The binder, an antibody Fv, covered an arginine-rich surface of the bacterial plasmid maintenance system killer protein, where helices, strands and loops place charged side chains beside a small nonpolar patch.

Target sequence: MIKSFRCRDTEAFFEGKRVRKFESCAAQAERRLQILDNAKTIHDLMALPSNRFEALAGYRGGQYSIRVNHQWRVCFEWQDADAYNVEIVDYH

Starting design: VH: QLQLQESGPGLVKPSETLTLTCTVSGGSVSSDDSDWVWIRQPPGKGLEWIGHIDDSGKTKYNPSLKSRVTVSVDTSKNQFSLKLNSVAATDTALYYCARIEELDDDRVIDIWGQGTLVTVSS VL: QSALTQPASVSGSPGQSITISCTGTSSNIGSFDYVSWYQQHPGKAPELMIYKVSTRPSGVSDRFSGSKSGNTASLTISGLQAEDEADYYCSSYTIDNIIVFGGGTKLTVL

Co-folded model of the target and the binder:
């Protein structure tokens, strides 16, 4: 379950508000956030090939990502059964 | 319809670098959600995944080949390529280029080239 | 050798059913419901027959079916026909976003 967000735009988008910078990926981003919100274990996220799950390194060490499309990913931290500091990130 | 065609040398000497190119036609090598993959098959043997490159340019390689292999994309020519350094007789195989595509949340190899035989011999 | 283990060969008579096994580990087949099967006729490139363990792509006969139990996936061909004589490869998606293959199984139709 998603418990917190890293940025205001991602939180507004998850709450169903229109966010201009996510308009071109809105359906895809909504779907990935639902997958993240419904996941019960980190393994649920890893076991879906379309997620292209990654454990991140460097300044994002301790974070994970799942793919929205070629430009956007959802980054998050995972603890117990919940996702924290969730953010839709431009990976271009 | 999207098609893939391998090109490159049929014969390479031991210790040299093998370079193969795959030309994509009827589609774009920059297509969203596509990965471009190299697979080989030694004569009379099974399929071996070599490596692939995704639509963001990220590569993944077979750990047994990782030190010798590079996969790259040339968008201006609509091609992707394989370089395999320091070849030996055990690198003799039929080499395929292929596309990995997303299908119902799976990622599958849906389109294969015809294959090109590469022999490593003195 | 191969990341996934298949029998080297199987055989059957026309009209029979045969099953080809593909055994992996908990880090591939055991963890993922994303197993694919490829058919390769001599001199031809492989062709996708099954994905997601049991799903047939459009155009693939319903004589082909797939299943998984634990670390083992299975391809079953019912109503065996002469044109089913080919090499069959399983593949699995792994946690690090790669596809690995089985060693291949030669099916002979007697």
């Amino acid at each position: 379950m998603i418990k917190s967000f890293r940025c205001r735009d991602t939180e507004a988008f998850f709450e169903g508000k229109r966010v201009r910078k996510f308009e071109s990926c809105a359906a895809q981003a909504e779907r990935r956030l639902q997958i993240l919100d419904n996941a019960k274990t980190i393994h649920d996220l890893m076991a879906l090939p379309s997620n292209r799950f990654e454990a991140l390194a460097g300044y994002r060490g301790g974070q994970y990502s799942i793919r929205v499309n070629h430009q956007w990913r959802v980054c998050f931290e995972w603890q117990d059964a919940d996702a924290y500091n969730v953010e839709i990130v431009d990976y271009h | 319809q999207l098609q893939l065609q391998e090109s490159g040398p049929g014969l390479v000497k031991p210790s040299e670098t093998l370079t193969l190119t795959c030309t994509v036609s009827g589609g774009s090598v920059s297509s969203d959600d596509s990965d471009w993959v190299w697979i080989r098959q030694p004569p009379g043997k099974g399929l071996e995944w070599i490596g692939h490159i995704d639509d963001s340019g990220k590569t993944k390689y077979n750990p047994s080949l990782k030190s010798r292999v590079t996969v790259s994309v040339d968008t201006s020519k609509n091609q992707f390529s394989l370089k395999l350094n320091s070849v030996a007789a055990t690198d003799t195989a039929l080499y395929y280029c292929a596309r990995i595509e997303e299908l119902d949340d799976d990622r599958v190899i849906d389109i294969w080239g015809q294959g090109t035989l590469v022999t490593v011999s003195s | 050798q191969s990341a996934l283990t298949q029998p080297a060969s199987v055989s059957g008579s026309p009209g029979q059913s045969i099953t080809i096994s593909c055994t992996g580990t908990s880090s591939n087949i055991g963890s993922f419901d994303y197993v694919s099967w490829y058919q390769q006729h001599p001199g031809k490139a492989p062709e996708l027959m099954i994905y997601k363990v049991s799903t047939r792509p459009s155009g693939v006969s319903d004589r082909f079916s797939g299943s998984k139990s634990g670390n083992t996936a299975s391809l079953t061909i019912s109503g065996l026909q002469a044109e089913d004589e080919a090499d069959y490869y399983c593949s699995s998606y792994t946690i690090d976003n790669i596809i690995v293959f089985g060693g291949g199984t030669k099916l002979t139709v007697l």

All structures and outcomes here are a model's predictions, plausible but never measured. Numbering is sequential along each chain, and binder residues are marked VH or VL, so unmarked residues belong to the target.

At the start, VL lay over the stretch from Met46 to Pro49, while acidic VH side chains met Arg31, Arg52 and Arg67.

## Variant 1

Under VL S31D, predicted affinity for the target went up. The serine had only grazed His43 and Ala47, whereas the aspartate packed against His43. A carboxylate is a reasonable partner for histidine, which may explain the gain. The edit was kept.

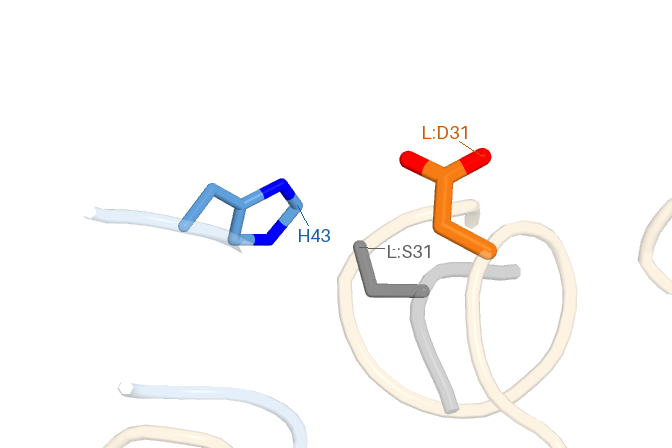
VL S31D beside His43, with the old side chain gray, the new one orange and the target residue blue. Dashes in these pictures mark polar contacts in a single prediction; the description keeps to bonds found in a majority of the models.

## Variant 2

With VH D105E in the binder, expected affinity fell. The glutamate retained the aspartate's salt bridges to Arg31 and Arg32, its packing against Leu48 and Ser50, and hydrogen bonding to Ser50. Elsewhere, VL Ile95 lost contact with His43, but the local contacts did not explain the decline. The aspartate stayed.

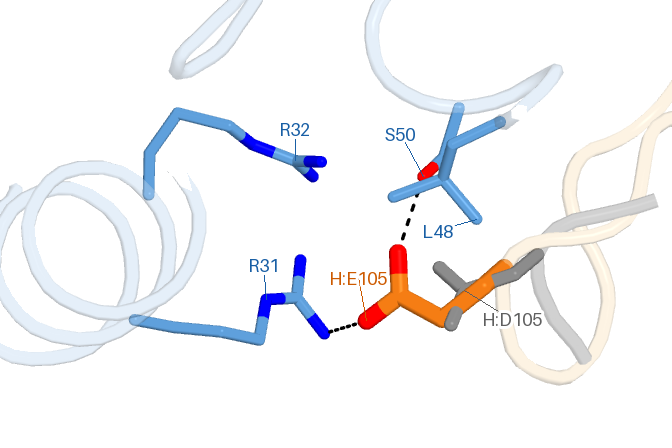
VH D105E with Arg31, Arg32, Leu48 and Ser50.

## Variant 3

VH D32E, D33G, K58R and R107M together were predicted to bind more tightly than the best design so far. VH Glu32, longer than the aspartate that had touched His70, also reached Asn69 and took over the Arg67 salt bridge from VH Asp33. VH Gly33 kept the backbone hydrogen bond to Arg52, and VH Arg58 preserved the bridge to Glu54, although close to Arg73. VH Met107 still lay against Pro49 but no longer put a positive charge beside Arg52.

VH Ser56 also gained a hydrogen bond to the His70 backbone, while VH Asp105 lost its bridge to Arg32. Better reach and less repulsion may both have helped, but no edit was isolated. All four were carried forward.

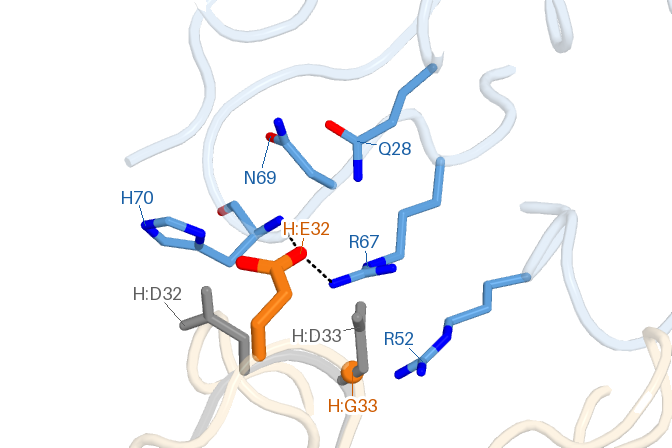
VH D32E and D33G with Arg52, Arg67, Asn69 and His70.

## Variant 4

Given VH E32L, D54E, D55Q and D106V, the binder was expected to bind far worse, and the edits were dropped. The model could not place it reliably. VH Asp54 and Asp106 had been peripheral, so the likelier cause was removing the VH Glu32 and Asp55 carboxylates that paired with Arg67.

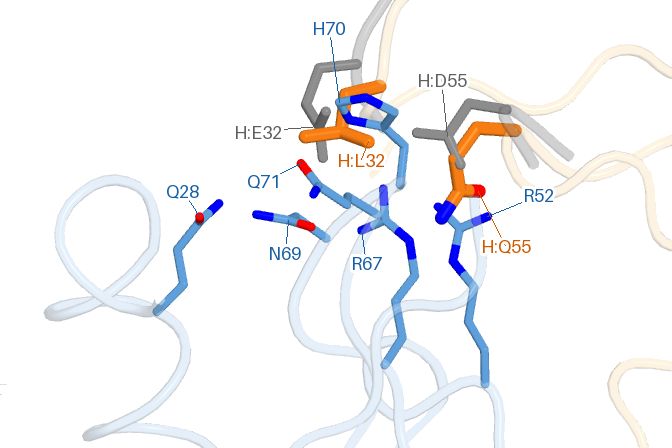
VH E32L and D55Q, laid onto the earlier pose, near Arg67, Asn69 and His70.

## Variant 5

Under VH D54S and G57L with VL F32M, computed affinity rose. VH Ser54 brushed Arg52 as the aspartate had, VH position 57 still made no lasting contact, and VL Met32 replaced the phenylalanine against Ala47. These contacts offered no clear reason for the improvement. All three edits joined the best design so far.

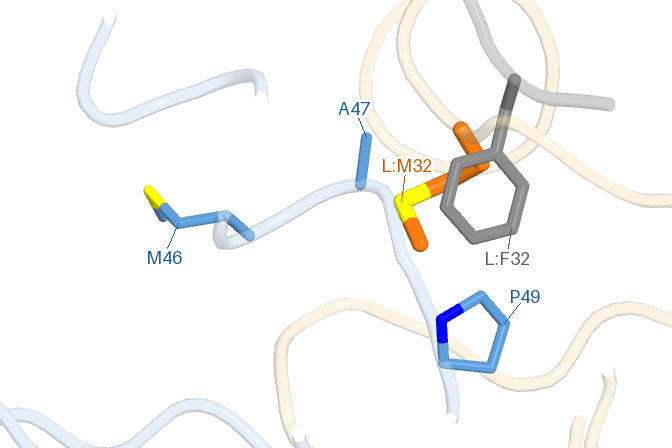
VL F32M with Met46, Ala47 and Pro49.

## Variant 6

When the binder carried VH E32F, S56K and E102W with VL D33I, its predicted affinity fell sharply. No dependable complex emerged. The old residues had engaged Arg67, His70, Ser50 and Ala47, and removing acids while adding a lysine probably suited this basic surface poorly. None of the edits was kept.

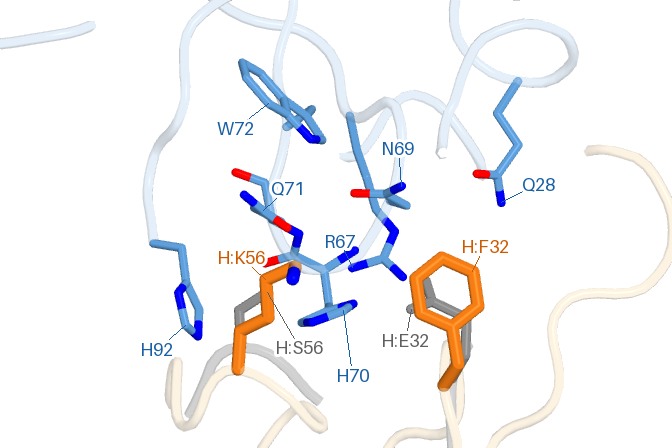
VH E32F and S56K, laid onto the earlier pose, near Arg67, Asn69 and His70.

## Variant 7

VH W36Q, D55G and M107D gave a much looser binder in the model, with no settled orientation, and were discarded. VH Asp55 had bridged to Arg67, and VH Met107 had covered Pro49. VH Trp36 had no steady contact with the target, but this tryptophan normally fills the domain's core, so the fold may have suffered too.

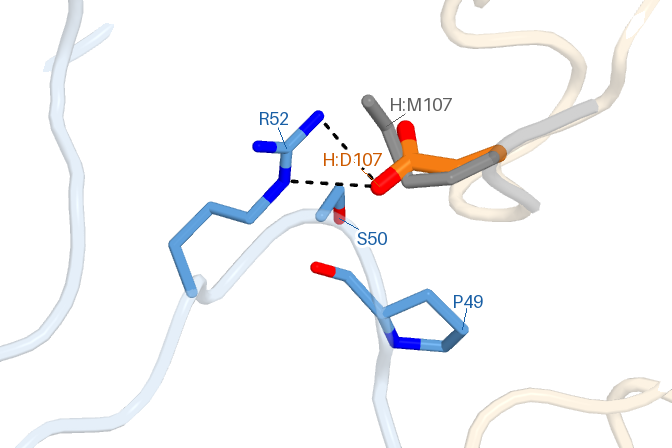
VH M107D with Pro49, Ser50 and Arg52.

## Variant 8

Given VL M32L, the binder was predicted to bind about as well as before. Leucine rested against Ala47 as methionine had, suggesting that either nonpolar side chain could serve this contact. The methionine was retained.

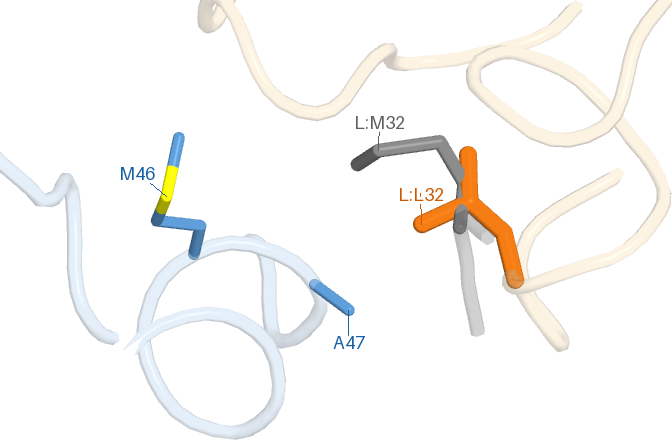
VL M32L with Met46 and Ala47.

## Variant 9

Under VH D55N and D105Y with VL I95W, modelled affinity dropped steeply, and the binder shifted on the target. VH Asn55 lost Arg67 and His70, VH Tyr105 left Arg31 and Ser50 for the stretch from Arg67 to His70, and VL Trp95 met Arg18 instead of Met46. VH Glu102 gained a bridge to Arg32, but VH Ser56 and VL Tyr93 lost their partners. The aspartates may have helped hold the original register. The variant was set aside.

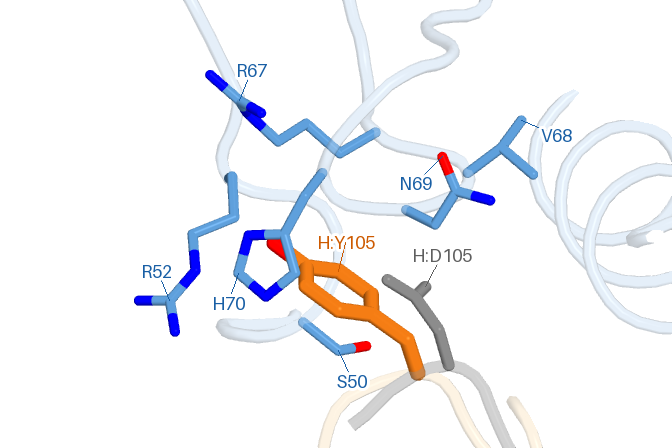
VH D105Y, with the old binder laid onto the new pose, near Ser50, Arg67, Asn69 and His70.

## Variant 10

With VH S54Y, D55E and E102T and VL Y34N in place, expected affinity fell a long way. The binding mode became uncertain, leaving the new contacts unknown. Glutamate kept the charge of VH Asp55 but perhaps not its fit to Arg67, and the smaller residues at VH 102 and VL 34 may have given up packing from Leu48 to Ser50. Nothing was carried forward.

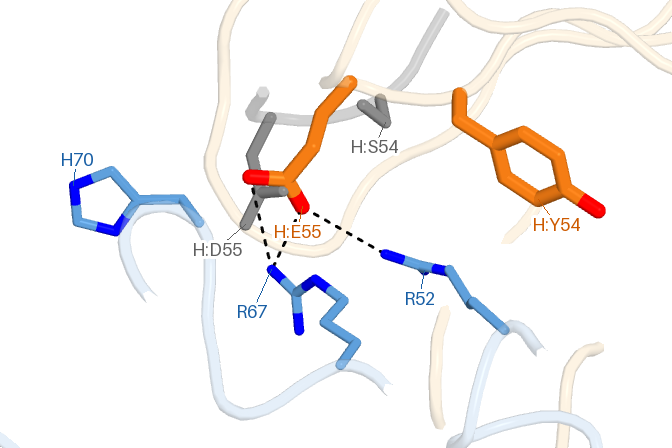
VH D55E and S54Y with Arg52, Arg67 and His70.

## Variant 11

VH D55L was predicted to be far looser than the best design so far. Leucine still touched His70 but could not form the salt bridge to Arg67, and neighbouring VH Ser56 lost its hydrogen bond to the His70 backbone. As a lone edit, it suggested that packing could not replace this polar network. The aspartate remained.

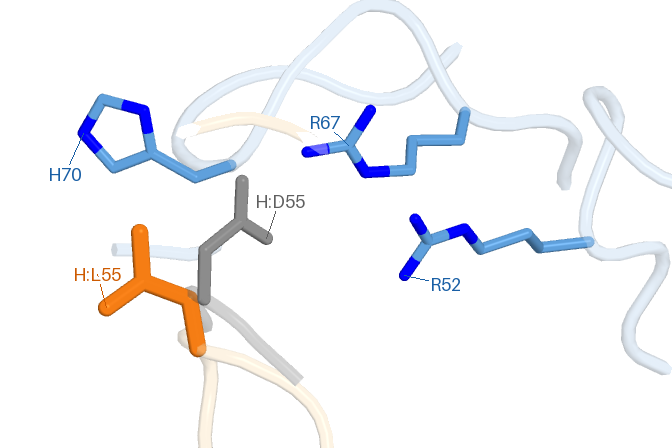
VH D55L with Arg52, Arg67 and His70.

## Variant 12

Given VH S56N, D105G and M107E with VL Y34V, the binder was expected to bind much worse, and the set was rejected. It could not be positioned with confidence. Glycine removed the carboxylate facing Arg31, glutamate put a charge where methionine had met Pro49, and valine offered Leu48 less surface than tyrosine. Any of these, or disturbing the VH Ser56 bond to His70, could have contributed.

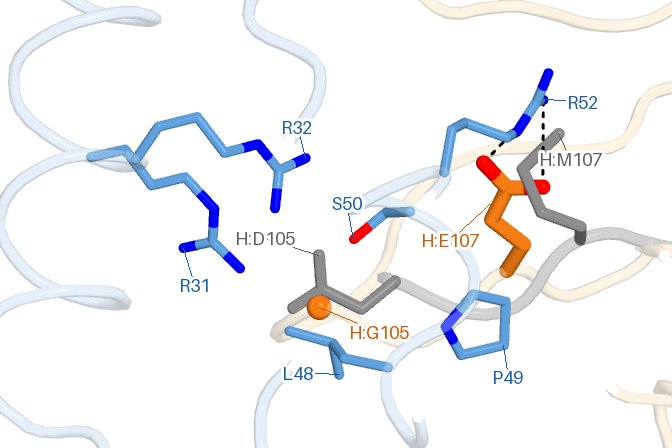
VH D105G and M107E with Arg31, Leu48, Pro49 and Ser50.

## Variant 13

Under VH E32Y, G33Y and D55T with VL Y93I, computed affinity went down heavily. The model found no trustworthy arrangement. Arg67 had lost its acidic partners, a bulky ring had replaced the glycine near it, and the tyrosine on Pro49 was gone, so several causes were plausible. The edits were dropped.

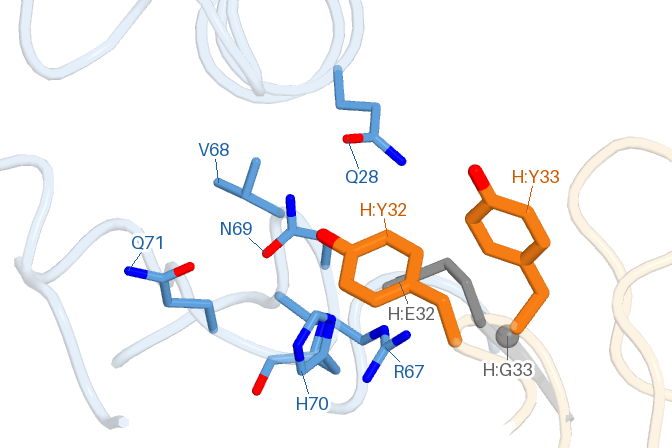
VH E32Y and G33Y, laid onto the earlier pose, near Arg67, Asn69 and His70.

## Variant 14

When the binder carried VL Y93D, its predicted affinity fell. The tyrosine had packed against Pro49, which the aspartate hardly reached. Aromatic rings sit well on proline, and a short, charged side chain probably left this one poorly covered. The tyrosine stayed.

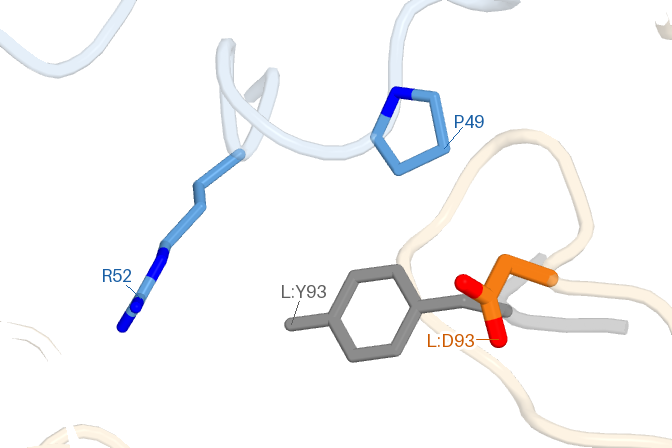
VL Y93D with Pro49 and Arg52.

## Variant 15

VH E32Y and E102Q with VL D31W and I95R were modelled as much looser than the best design so far and were not kept. Without a reliable complex, only the old contacts offered clues. Tyrosine could not reproduce the VH Glu32 bridge to Arg67, and arginine seemed a poor substitute for isoleucine against nonpolar Met46.

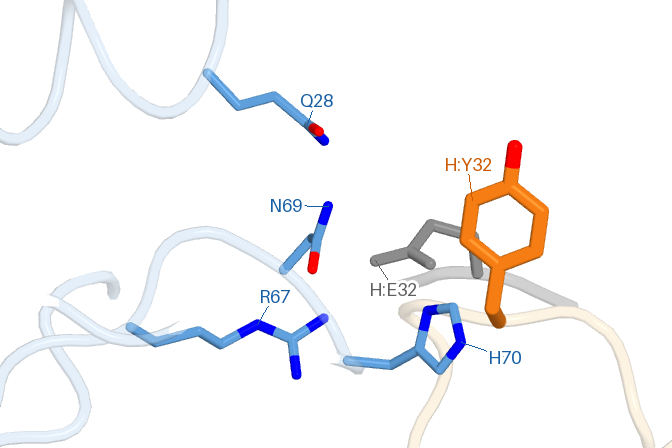
VH E32Y, laid onto the earlier pose, near Arg67, Asn69 and His70.

## Variant 16

Given VH G33W and S56A with VL Y34I and Y93L, the binder was predicted to bind far worse. VH Trp33 packed against Arg67 and Asn69, but VH Glu32 lost its bridge to Arg67, perhaps through crowding. VH Ala56 lacked the hydroxyl for bonding to His70, and VH Asp55 also lost that histidine. VL Ile34 and Leu93 still met Pro49, though the former gave up Leu48, and VL Asn97 stopped packing against Arg52. The variant was discarded.

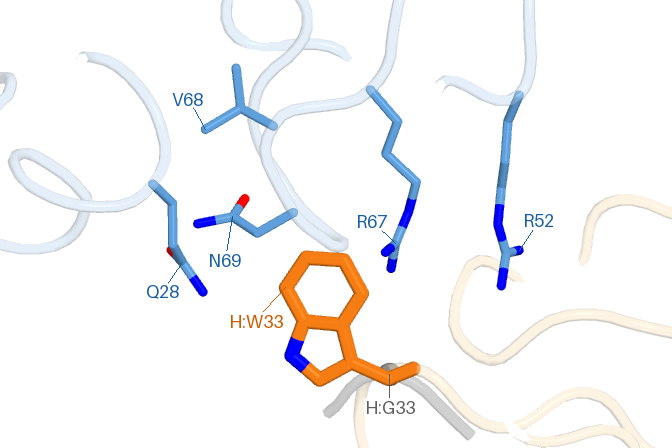
VH G33W with Arg52, Arg67 and Asn69.

## Variant 17

Under VH G33S, D35Q, R58F and D105R, expected affinity fell steeply, and no convincing placement remained. The edits removed the salt-bridge partners of Arg52 and Glu54 and reversed the charge facing Arg31, probably spoiling the electrostatic match. They were not adopted.

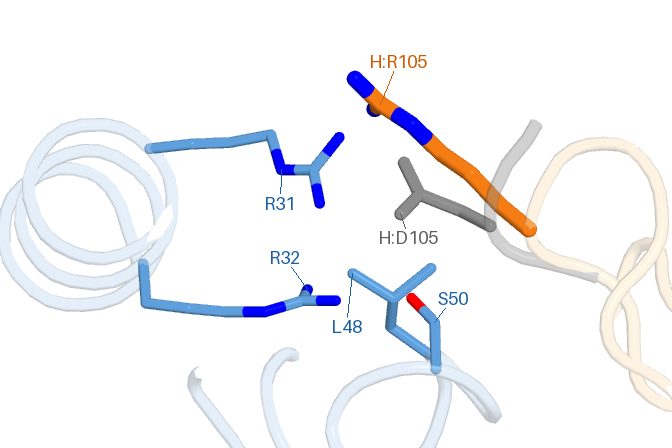
VH D105R with Arg31, Arg32, Leu48 and Ser50.

## The resulting design

The best design overall combined variants 1, 3 and 5, carrying VH D32E, D33G, D54S, G57L, K58R and R107M with VL S31D and F32M. It was predicted to bind far better than the start, through a confidently modelled interface.

Final design: VH: QLQLQESGPGLVKPSETLTLTCTVSGGSVSSEGSDWVWIRQPPGKGLEWIGHISDSLRTKYNPSLKSRVTVSVDTSKNQFSLKLNSVAATDTALYYCARIEELDDDMVIDIWGQGTLVTVSS VL: QSALTQPASVSGSPGQSITISCTGTSSNIGDMDYVSWYQQHPGKAPELMIYKVSTRPSGVSDRFSGSKSGNTASLTISGLQAEDEADYYCSSYTIDNIIVFGGGTKLTVL

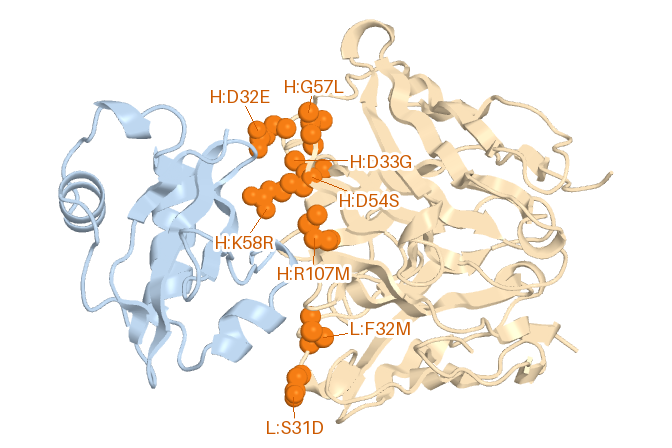
The final complex, with the target pale blue, the binder pale orange and side chains that differ from the start as orange spheres.

## What this target wants

The predictions favored carboxylates facing the target's arginines: VH Glu32 and Asp55 at Arg67, VH Asp35 at Arg52, and VH Asp105 at Arg31. Single edits supported VH Asp55 and Asp105 most directly, and at the latter even glutamate fared worse. Around these, VH Ser56 offered a small hydrogen-bonding side chain to His70, and VH Arg58 a positive charge to Glu54.

From Met46 to Pro49, the predictions favored nonpolar or aromatic cover, supplied by VL Tyr34, Tyr93 and Ile95, VH Met107, and either methionine or leucine at VL 32. They argued against removing the acids that meet the arginines or replacing that cover with charged side chains. Bulk at VH 33 also looked unfavorable, though it was only tried alongside other edits.